# Mutating a nanobody against a bacterial NAD(P)-binding domain-containing protein

Target, the NAD(P)-binding domain-containing protein: MKIAVVAANGKAGKLITNEAVKRDYDVTAIVRHKNQTEASQVLQKDLYDLTAQDLKNFDIVVDAFGVWDPADMGLHESSLMHLADCLSATNTQLFVVGGGW

Starting nanobody, numbered sequentially: QVQLVESGGGSVQAGGSLRLSCAASGVTSSIHYMGWFRQAPGKQREFVAAIMWRSGTPYYADSVKGRFTITRDNAKNTMYLQMDSLKPEDTAVYYCNALVRLSPYLFRAYWGQGTQVTVSS

This is the structural model for those sequences.
Amino acid sequence: MKIAVVAANGKAGKLITNEAVKRDYDVTAIVRHKNQTEASQVLQKDLYDLTAQDLKNFDIVVDAFGVWDPADMGLHESSLMHLADCLSATNTQLFVVGGGW
Amino acid sequence: QVQLVESGGGSVQAGGSLRLSCAASGVTSSIHYMGWFRQAPGKQREFVAAIMWRSGTPYYADSVKGRFTITRDNAKNTMYLQMDSLKPEDTAVYYCNALVRLSPYLFRAYWGQGTQVTVSS
Repeated sequence: MKIAVVAANGKAGKLITNEAVKRDYDVTAIVRHKNQTEASQVLQKDLYDLTAQDLKNFDIVVDAFGVWDPADMGLHESSLMHLADCLSATNTQLFVVGGGW
Repeated sequence: QVQLVESGGGSVQAGGSLRLSCAASGVTSSIHYMGWFRQAPGKQREFVAAIMWRSGTPYYADSVKGRFTITRDNAKNTMYLQMDSLKPEDTAVYYCNALVRLSPYLFRAYWGQGTQVTVSS
């Protein structure tokens, strides 16, 4: 089972990524800048630059970008819609971390 | 288990109208949003419209603004897409999408199996 964590350097992203490493999952950290997680596999790319090709080999994608602000959702290019578009024709499961809604 | 079932697809001449429905069943908690994607032959799947479930705030792709209207019925867990002024370019399989809460901090995305829309000139 191959897992990608998007925004892995964020607070939630680090917790999820490092726990997945502890459990011996095949995890890739997707980060904009230098990897700050315990994951040994890294894809350094801006979330909005991710493509279906980048994500095609993962069984699970976890979007750890954060709480979906209504202002952010006012743009159809929000992180969630971008990832959903990348994965819409695949069998990859998309999970989203959120809260405070 | 959550299931999304699309209906309302069909054939229409250019300038005509169709109304799509997507009913969500098996939802034991709350829906965050529902939306529509479409895929034309030989093209990548693209975003069409979405509606935030609690607020009812709609979002549209530029290509459909002013022609398509997304609405929802909270009581029936059903969303609708009213498609007016249809063009041959709108011909595609239309897929329902939903983001559903699993726990206080975790959501899962679901997709339906699609409904065909054909617009002839």

All structures and binding changes here are computational predictions, not observations.

Trial 1. Given Y33L, R54P, L102S and Y105Q, the binder is predicted to bind worse. Originally, its Tyr33 rests against target Leu80 and Met81, Leu102 against target Phe95, and Tyr105 against target Gly99, while Arg54 has no steady partner. The variant cannot be placed reliably, so lost hydrophobic contact is only a plausible cause.

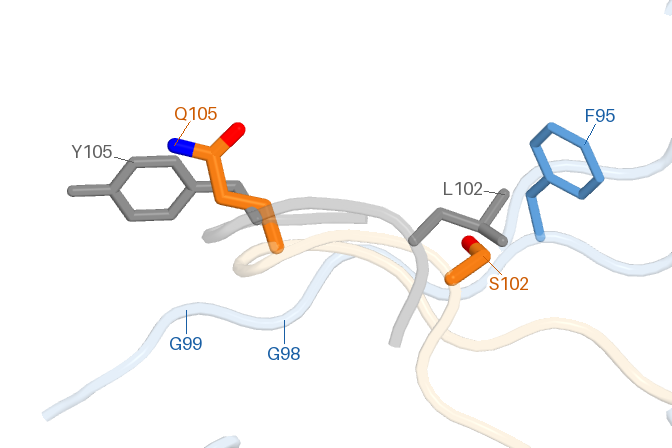
Y105Q and L102S near target Phe95, Gly98 and Gly99, with old side chains gray, new ones orange and target residues blue. Dashes in these pictures mark polar contacts in a single prediction; the text counts only contacts that most of the models share.

Trial 2. With H32D, S55D and F107L in place, the target is engaged less well in the model. Binder His32 and Phe107 both touch target Trp101 beforehand, while Ser55 has no stable contact. Both rings go and negative charge arrives, but no dependable structure shows which matters.

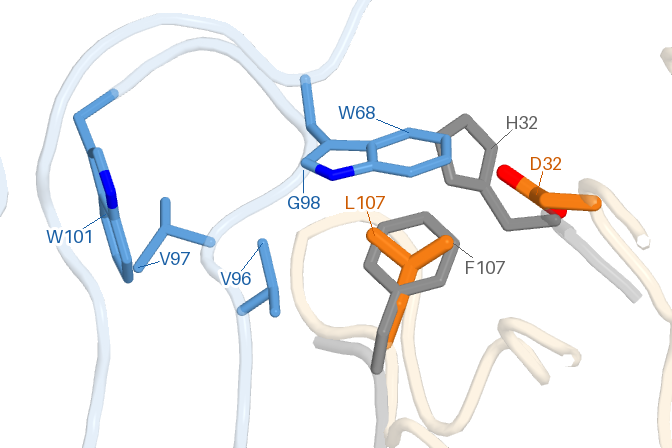
F107L and H32D near target Trp68, Val96 and Trp101.

Trial 3. In mutant L99W, L102Y, L106M, predicted binding is diminished. These leucines of CDR3, the binder's third binding loop, cover Phe95 and Val96 on a target strand. The replacements may fit poorly there, though their placement is uncertain.

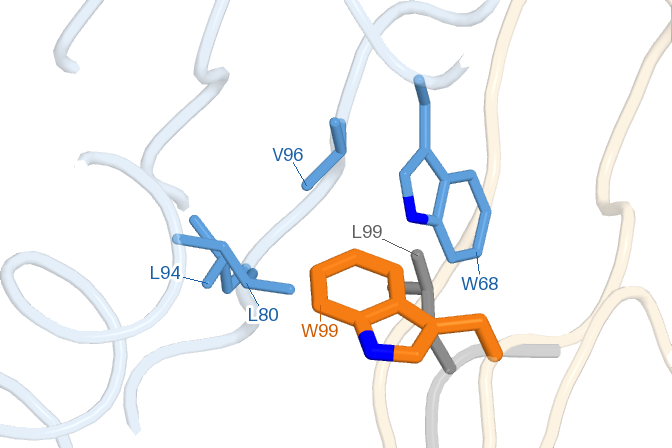
L99W near target Leu80, Leu94 and Val96.

Trial 4. As I read the prediction, R54G, Y59V and L99R are a large loss for binding. The binder gives up the Tyr59 hydroxyl that hydrogen-bonds to target Pro70's backbone, and puts a charge where Leu99 meets target Val96. Burying charge is costly, but no reliable pose confirms that explanation.

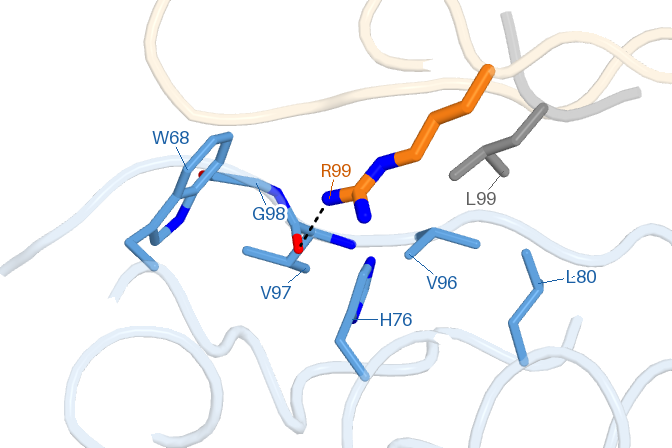
L99R near target Trp68, Leu80 and Val96.

Trial 5. The H32D, Y105G variant is assessed here, and its computed binding is weaker than the working design's. Binder Tyr105 makes a backbone hydrogen bond with target Gly98. Glycine could too, but may loosen the loop, while Asp32 lacks the ring that meets target Trp68 and Trp101. The new contacts are unresolved.

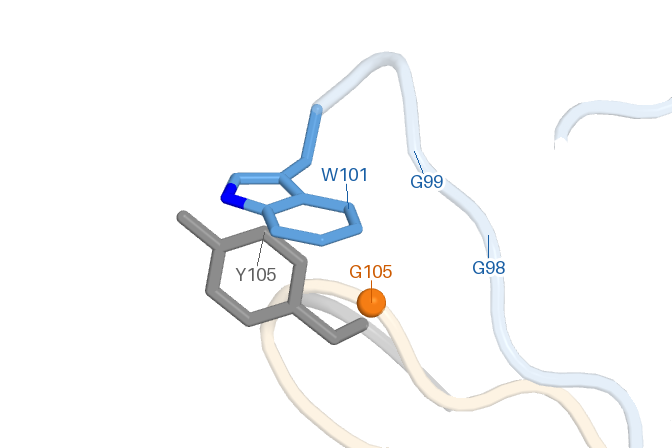
Y105G near target Gly98, Gly99 and Trp101.

Trial 6. L99M and F107I in the nanobody: a poorer binder, by prediction. Both original side chains contact target Val96, and Phe107 also reaches target Gly98 and Trp101. The replacements remain hydrophobic, suggesting that shape matters, although the model settles on no pose.

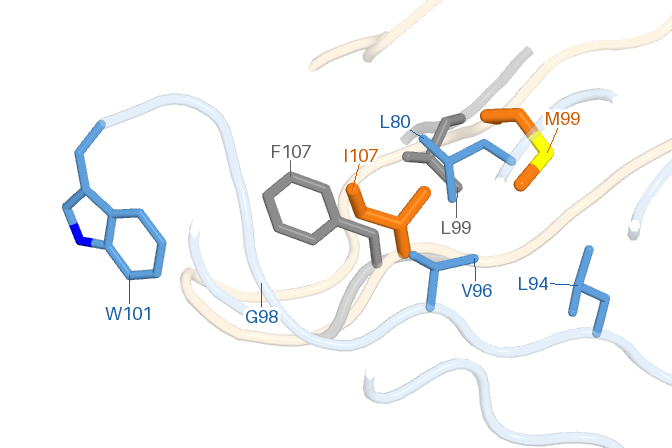
F107I and L99M near target Leu94, Val96 and Trp101.

Trial 7. If given L99F, L106V, F107L and A109L, the binder is expected to bind better, and this becomes the working design. Phe99 reaches beyond target Val96 to Leu80, Ala84 and Leu94, and binder Leu109 adds target Ala84. Val106 still touches target Phe95, while Leu107 and Leu109 keep their backbone hydrogen bonds to target Val96 and Leu94. Filling the hydrophobic space between helix and strand probably helps, though no mutation is tested alone.

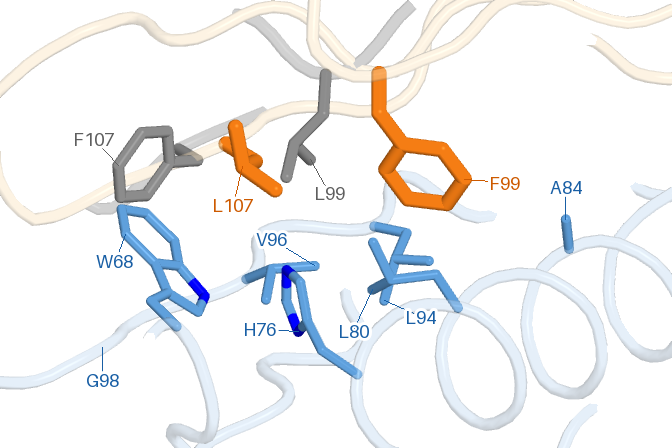
F107L and L99F near target Trp68, Leu80, Ala84, Leu94 and Val96.

Trial 8. With M52R and Y105E in place, modelled binding is about as good as the working design's, and neither is kept. Arg52, in CDR2, forms a salt bridge with target Glu77, and Glu105 retains the backbone bond to target Gly98. Binder Val106 loses target Phe95, so gains and losses may cancel.

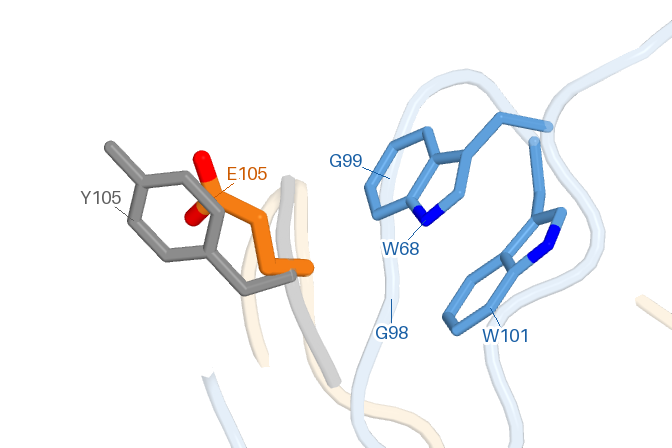
Y105E near target Trp68, Gly98 and Gly99.

Trial 9. In mutant F99L, Y105N, R108F, L109G, predicted binding is greatly diminished. Binder positions 99 and 109 lose bulk that lay against target Ala84 and Leu94, and phenylalanine cannot reproduce Arg108's hydrogen bond to target Gln93. A hollowed interface is a reasonable guess, lacking a trustworthy structure.

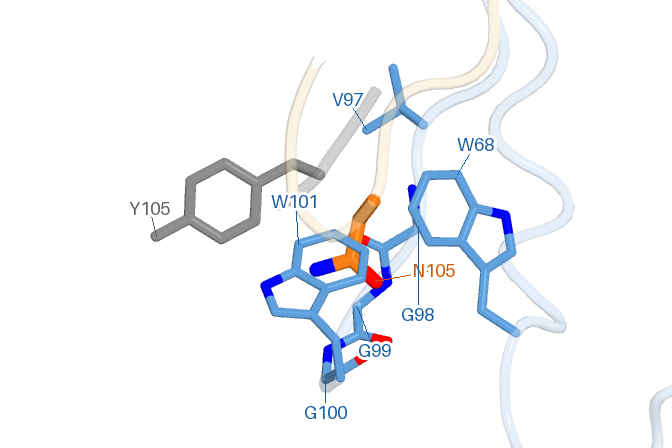
Y105N, laid onto the earlier design's pose, near target Trp68, Gly98 and Gly99.

Trial 10. The way I see it, A50H, M52R and S103A are a predicted gain, and all join the working design. In CDR2, His50 reaches target Met81 where alanine had no steady contact, and Arg52 pairs its positive charge with target Glu77. Binder Tyr33 now touches that glutamate too, while position 103 still has no regular partner. Better coverage of the helix may explain the gain.

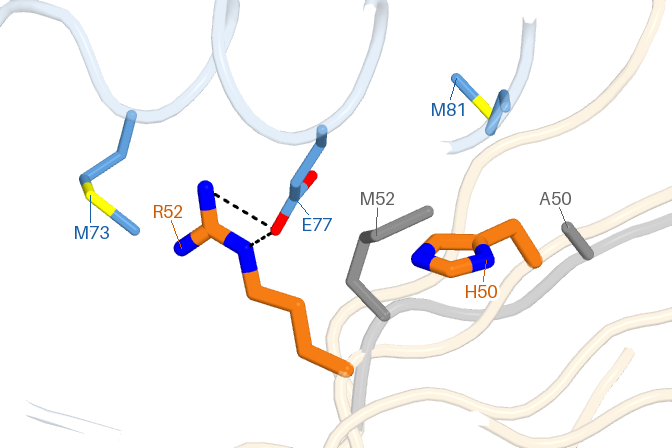
M52R and A50H near target Met73, Glu77 and Met81.

Trial 11. For the Y33S, H50A, V106L, L107Y variant, computed binding is far weaker. The binder sheds rings that meet target Glu77, Leu80 and Met81, and swaps Leu107, beside target Val96, for a larger, more polar residue. Either could hurt, but the variant's placement is too uncertain to tell.

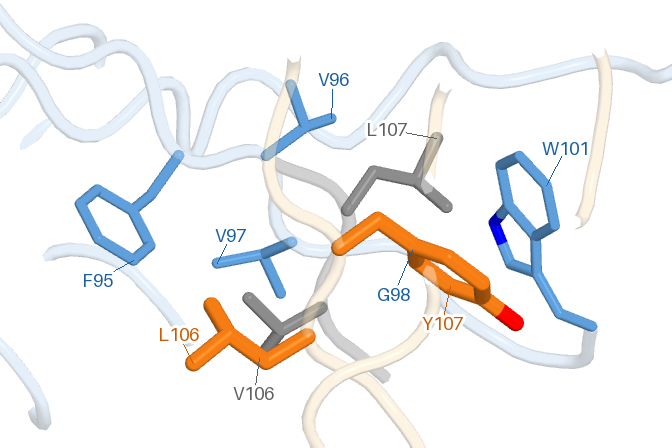
L107Y and V106L near target Phe95, Val96 and Trp101.

Trial 12. Y33M, Y59Q, R101L and V106T in the nanobody: a far poorer binder is expected. The binder shifts, carrying its residue 33 from target Glu77 and Leu80 to Asp85 and Ser88. Binder His32 and Leu107 lose target Trp101, and Phe37 loses target Ala84. Tyr33 may help hold the nanobody in register along the helix.

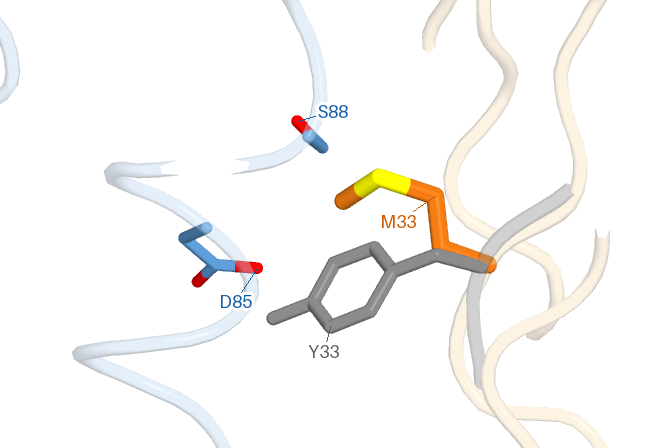
Y33M near target Asp85 and Ser88, with the old binder laid onto the new pose.

Trial 13. Given R52F, Y105M and L107I, the binder is predicted to bind worse. Phe52 still touches target Glu77 but cannot form a salt bridge. Met105 and Ile107 preserve their backbone bonds, making the missing charge pair a suspect, although binder Tyr33 also loses target Glu77 and Val106 loses target Phe95.

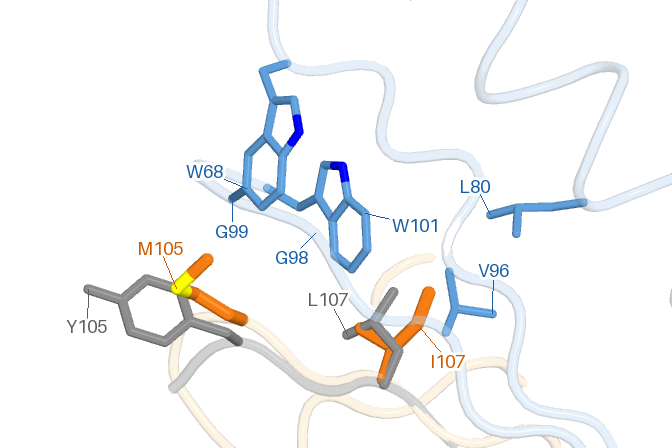
Y105M and L107I near target Trp68, Val96, Gly98 and Trp101.

Trial 14. With F99I, R108Y and L109H in place, the target is engaged far less well in the model. Binder Phe99 and Leu109 share target Leu94, and Arg108 bonds to target Gln93. Less bulk at 99 and more polarity at 109 probably suit this greasy patch badly, though no firm pose emerges.

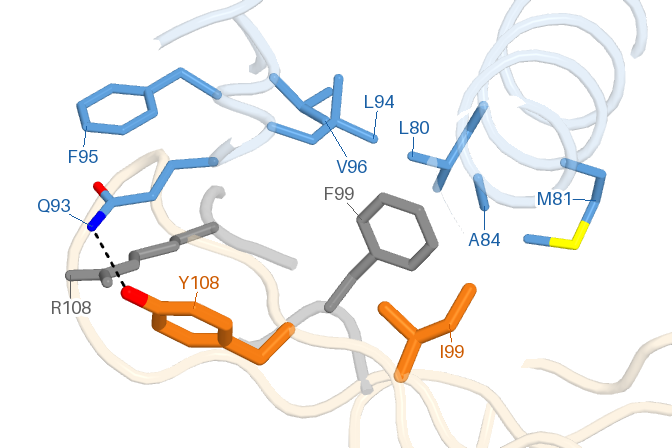
F99I and R108Y near target Leu80, Gln93, Leu94 and Phe95.

Trial 15. In mutant Y33S, F99L, L107F, predicted binding is sharply diminished. Ser33 loses tyrosine's hold on target Glu77 and Leu80. Leu99 keeps target Val96 and gains Trp101, but leaves Leu80 and Leu94. Binder Phe107 keeps leucine's partners, which points toward the two smaller side chains without isolating either.

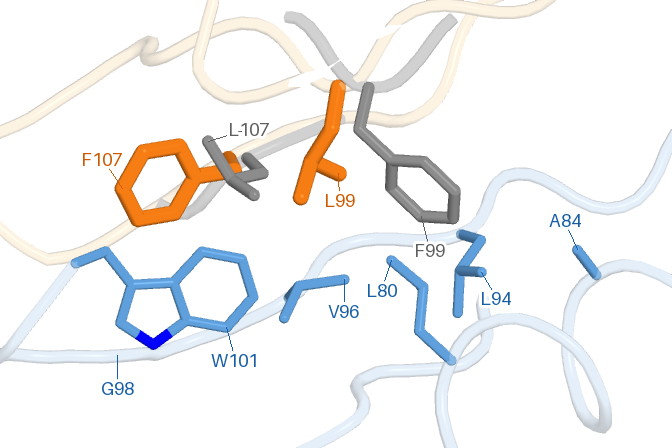
L107F and F99L near target Leu80, Leu94, Val96 and Trp101.

Trial 16. To my eye, H32D and V106L are a gain in predicted binding, and both are carried forward. Asp32, in CDR1, drops histidine's contact with target Trp101, while Leu106 meets target Phe95 as valine did. Binder Leu102 loses target Phe95, and Leu107 loses target Trp101. These contacts do not explain the improvement.

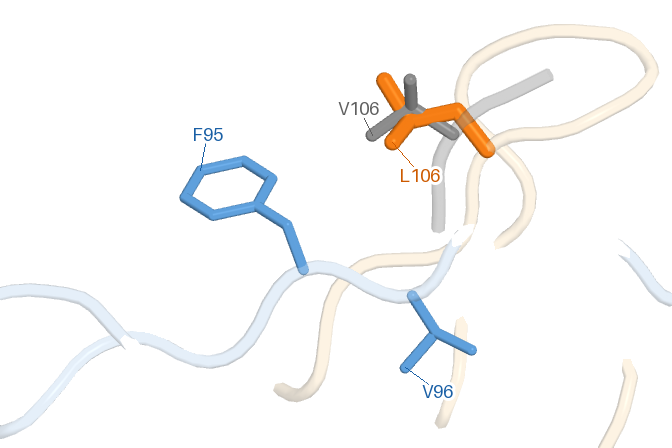
V106L near target Phe95 and Val96.

This working design is the overall best, predicted to bind far better than the start. It carries H32D, A50H, M52R, L99F, S103A, F107L and A109L, with position 106 back to leucine.

Final sequence: QVQLVESGGGSVQAGGSLRLSCAASGVTSSIDYMGWFRQAPGKQREFVAHIRWRSGTPYYADSVKGRFTITRDNAKNTMYLQMDSLKPEDTAVYYCNAFVRLAPYLLRLYWGQGTQVTVSS

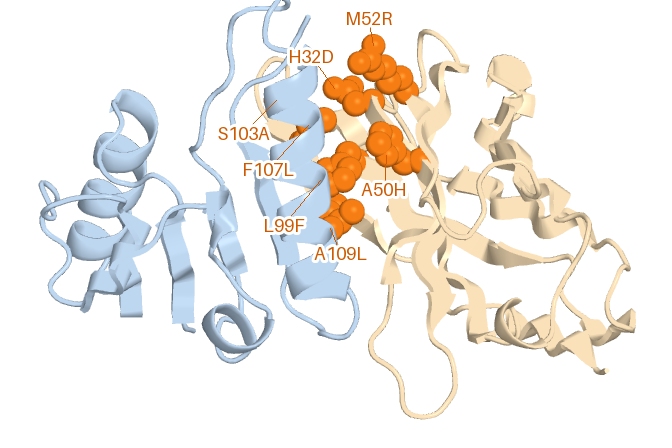
The final complex, with the target pale blue, the binder pale orange and side chains that differ from the start as orange spheres.

The predictions favor a CDR3 whose backbone at 105, 107 and 109 hydrogen-bonds to target Gly98, Val96 and Leu94. Around those bonds, they favor hydrophobic bulk between helix and strand from binder Phe99 and Leu109, leucines at 106 and 107 against the strand, and Arg108 bonding to target Gln93.

Along the target helix, they favor binder rings at Tyr33 and His50 and a positive Arg52 opposite target Glu77. The binder's framework residues Phe37, Arg45 and Trp111, never varied, cover the helix's end around target Ser88.

Because mutations came in groups, the cautions are inferences: avoid shrinking binder residue 33, replacing Phe99 with something smaller or charged, making 109 tiny or polar, or removing the charge at 52.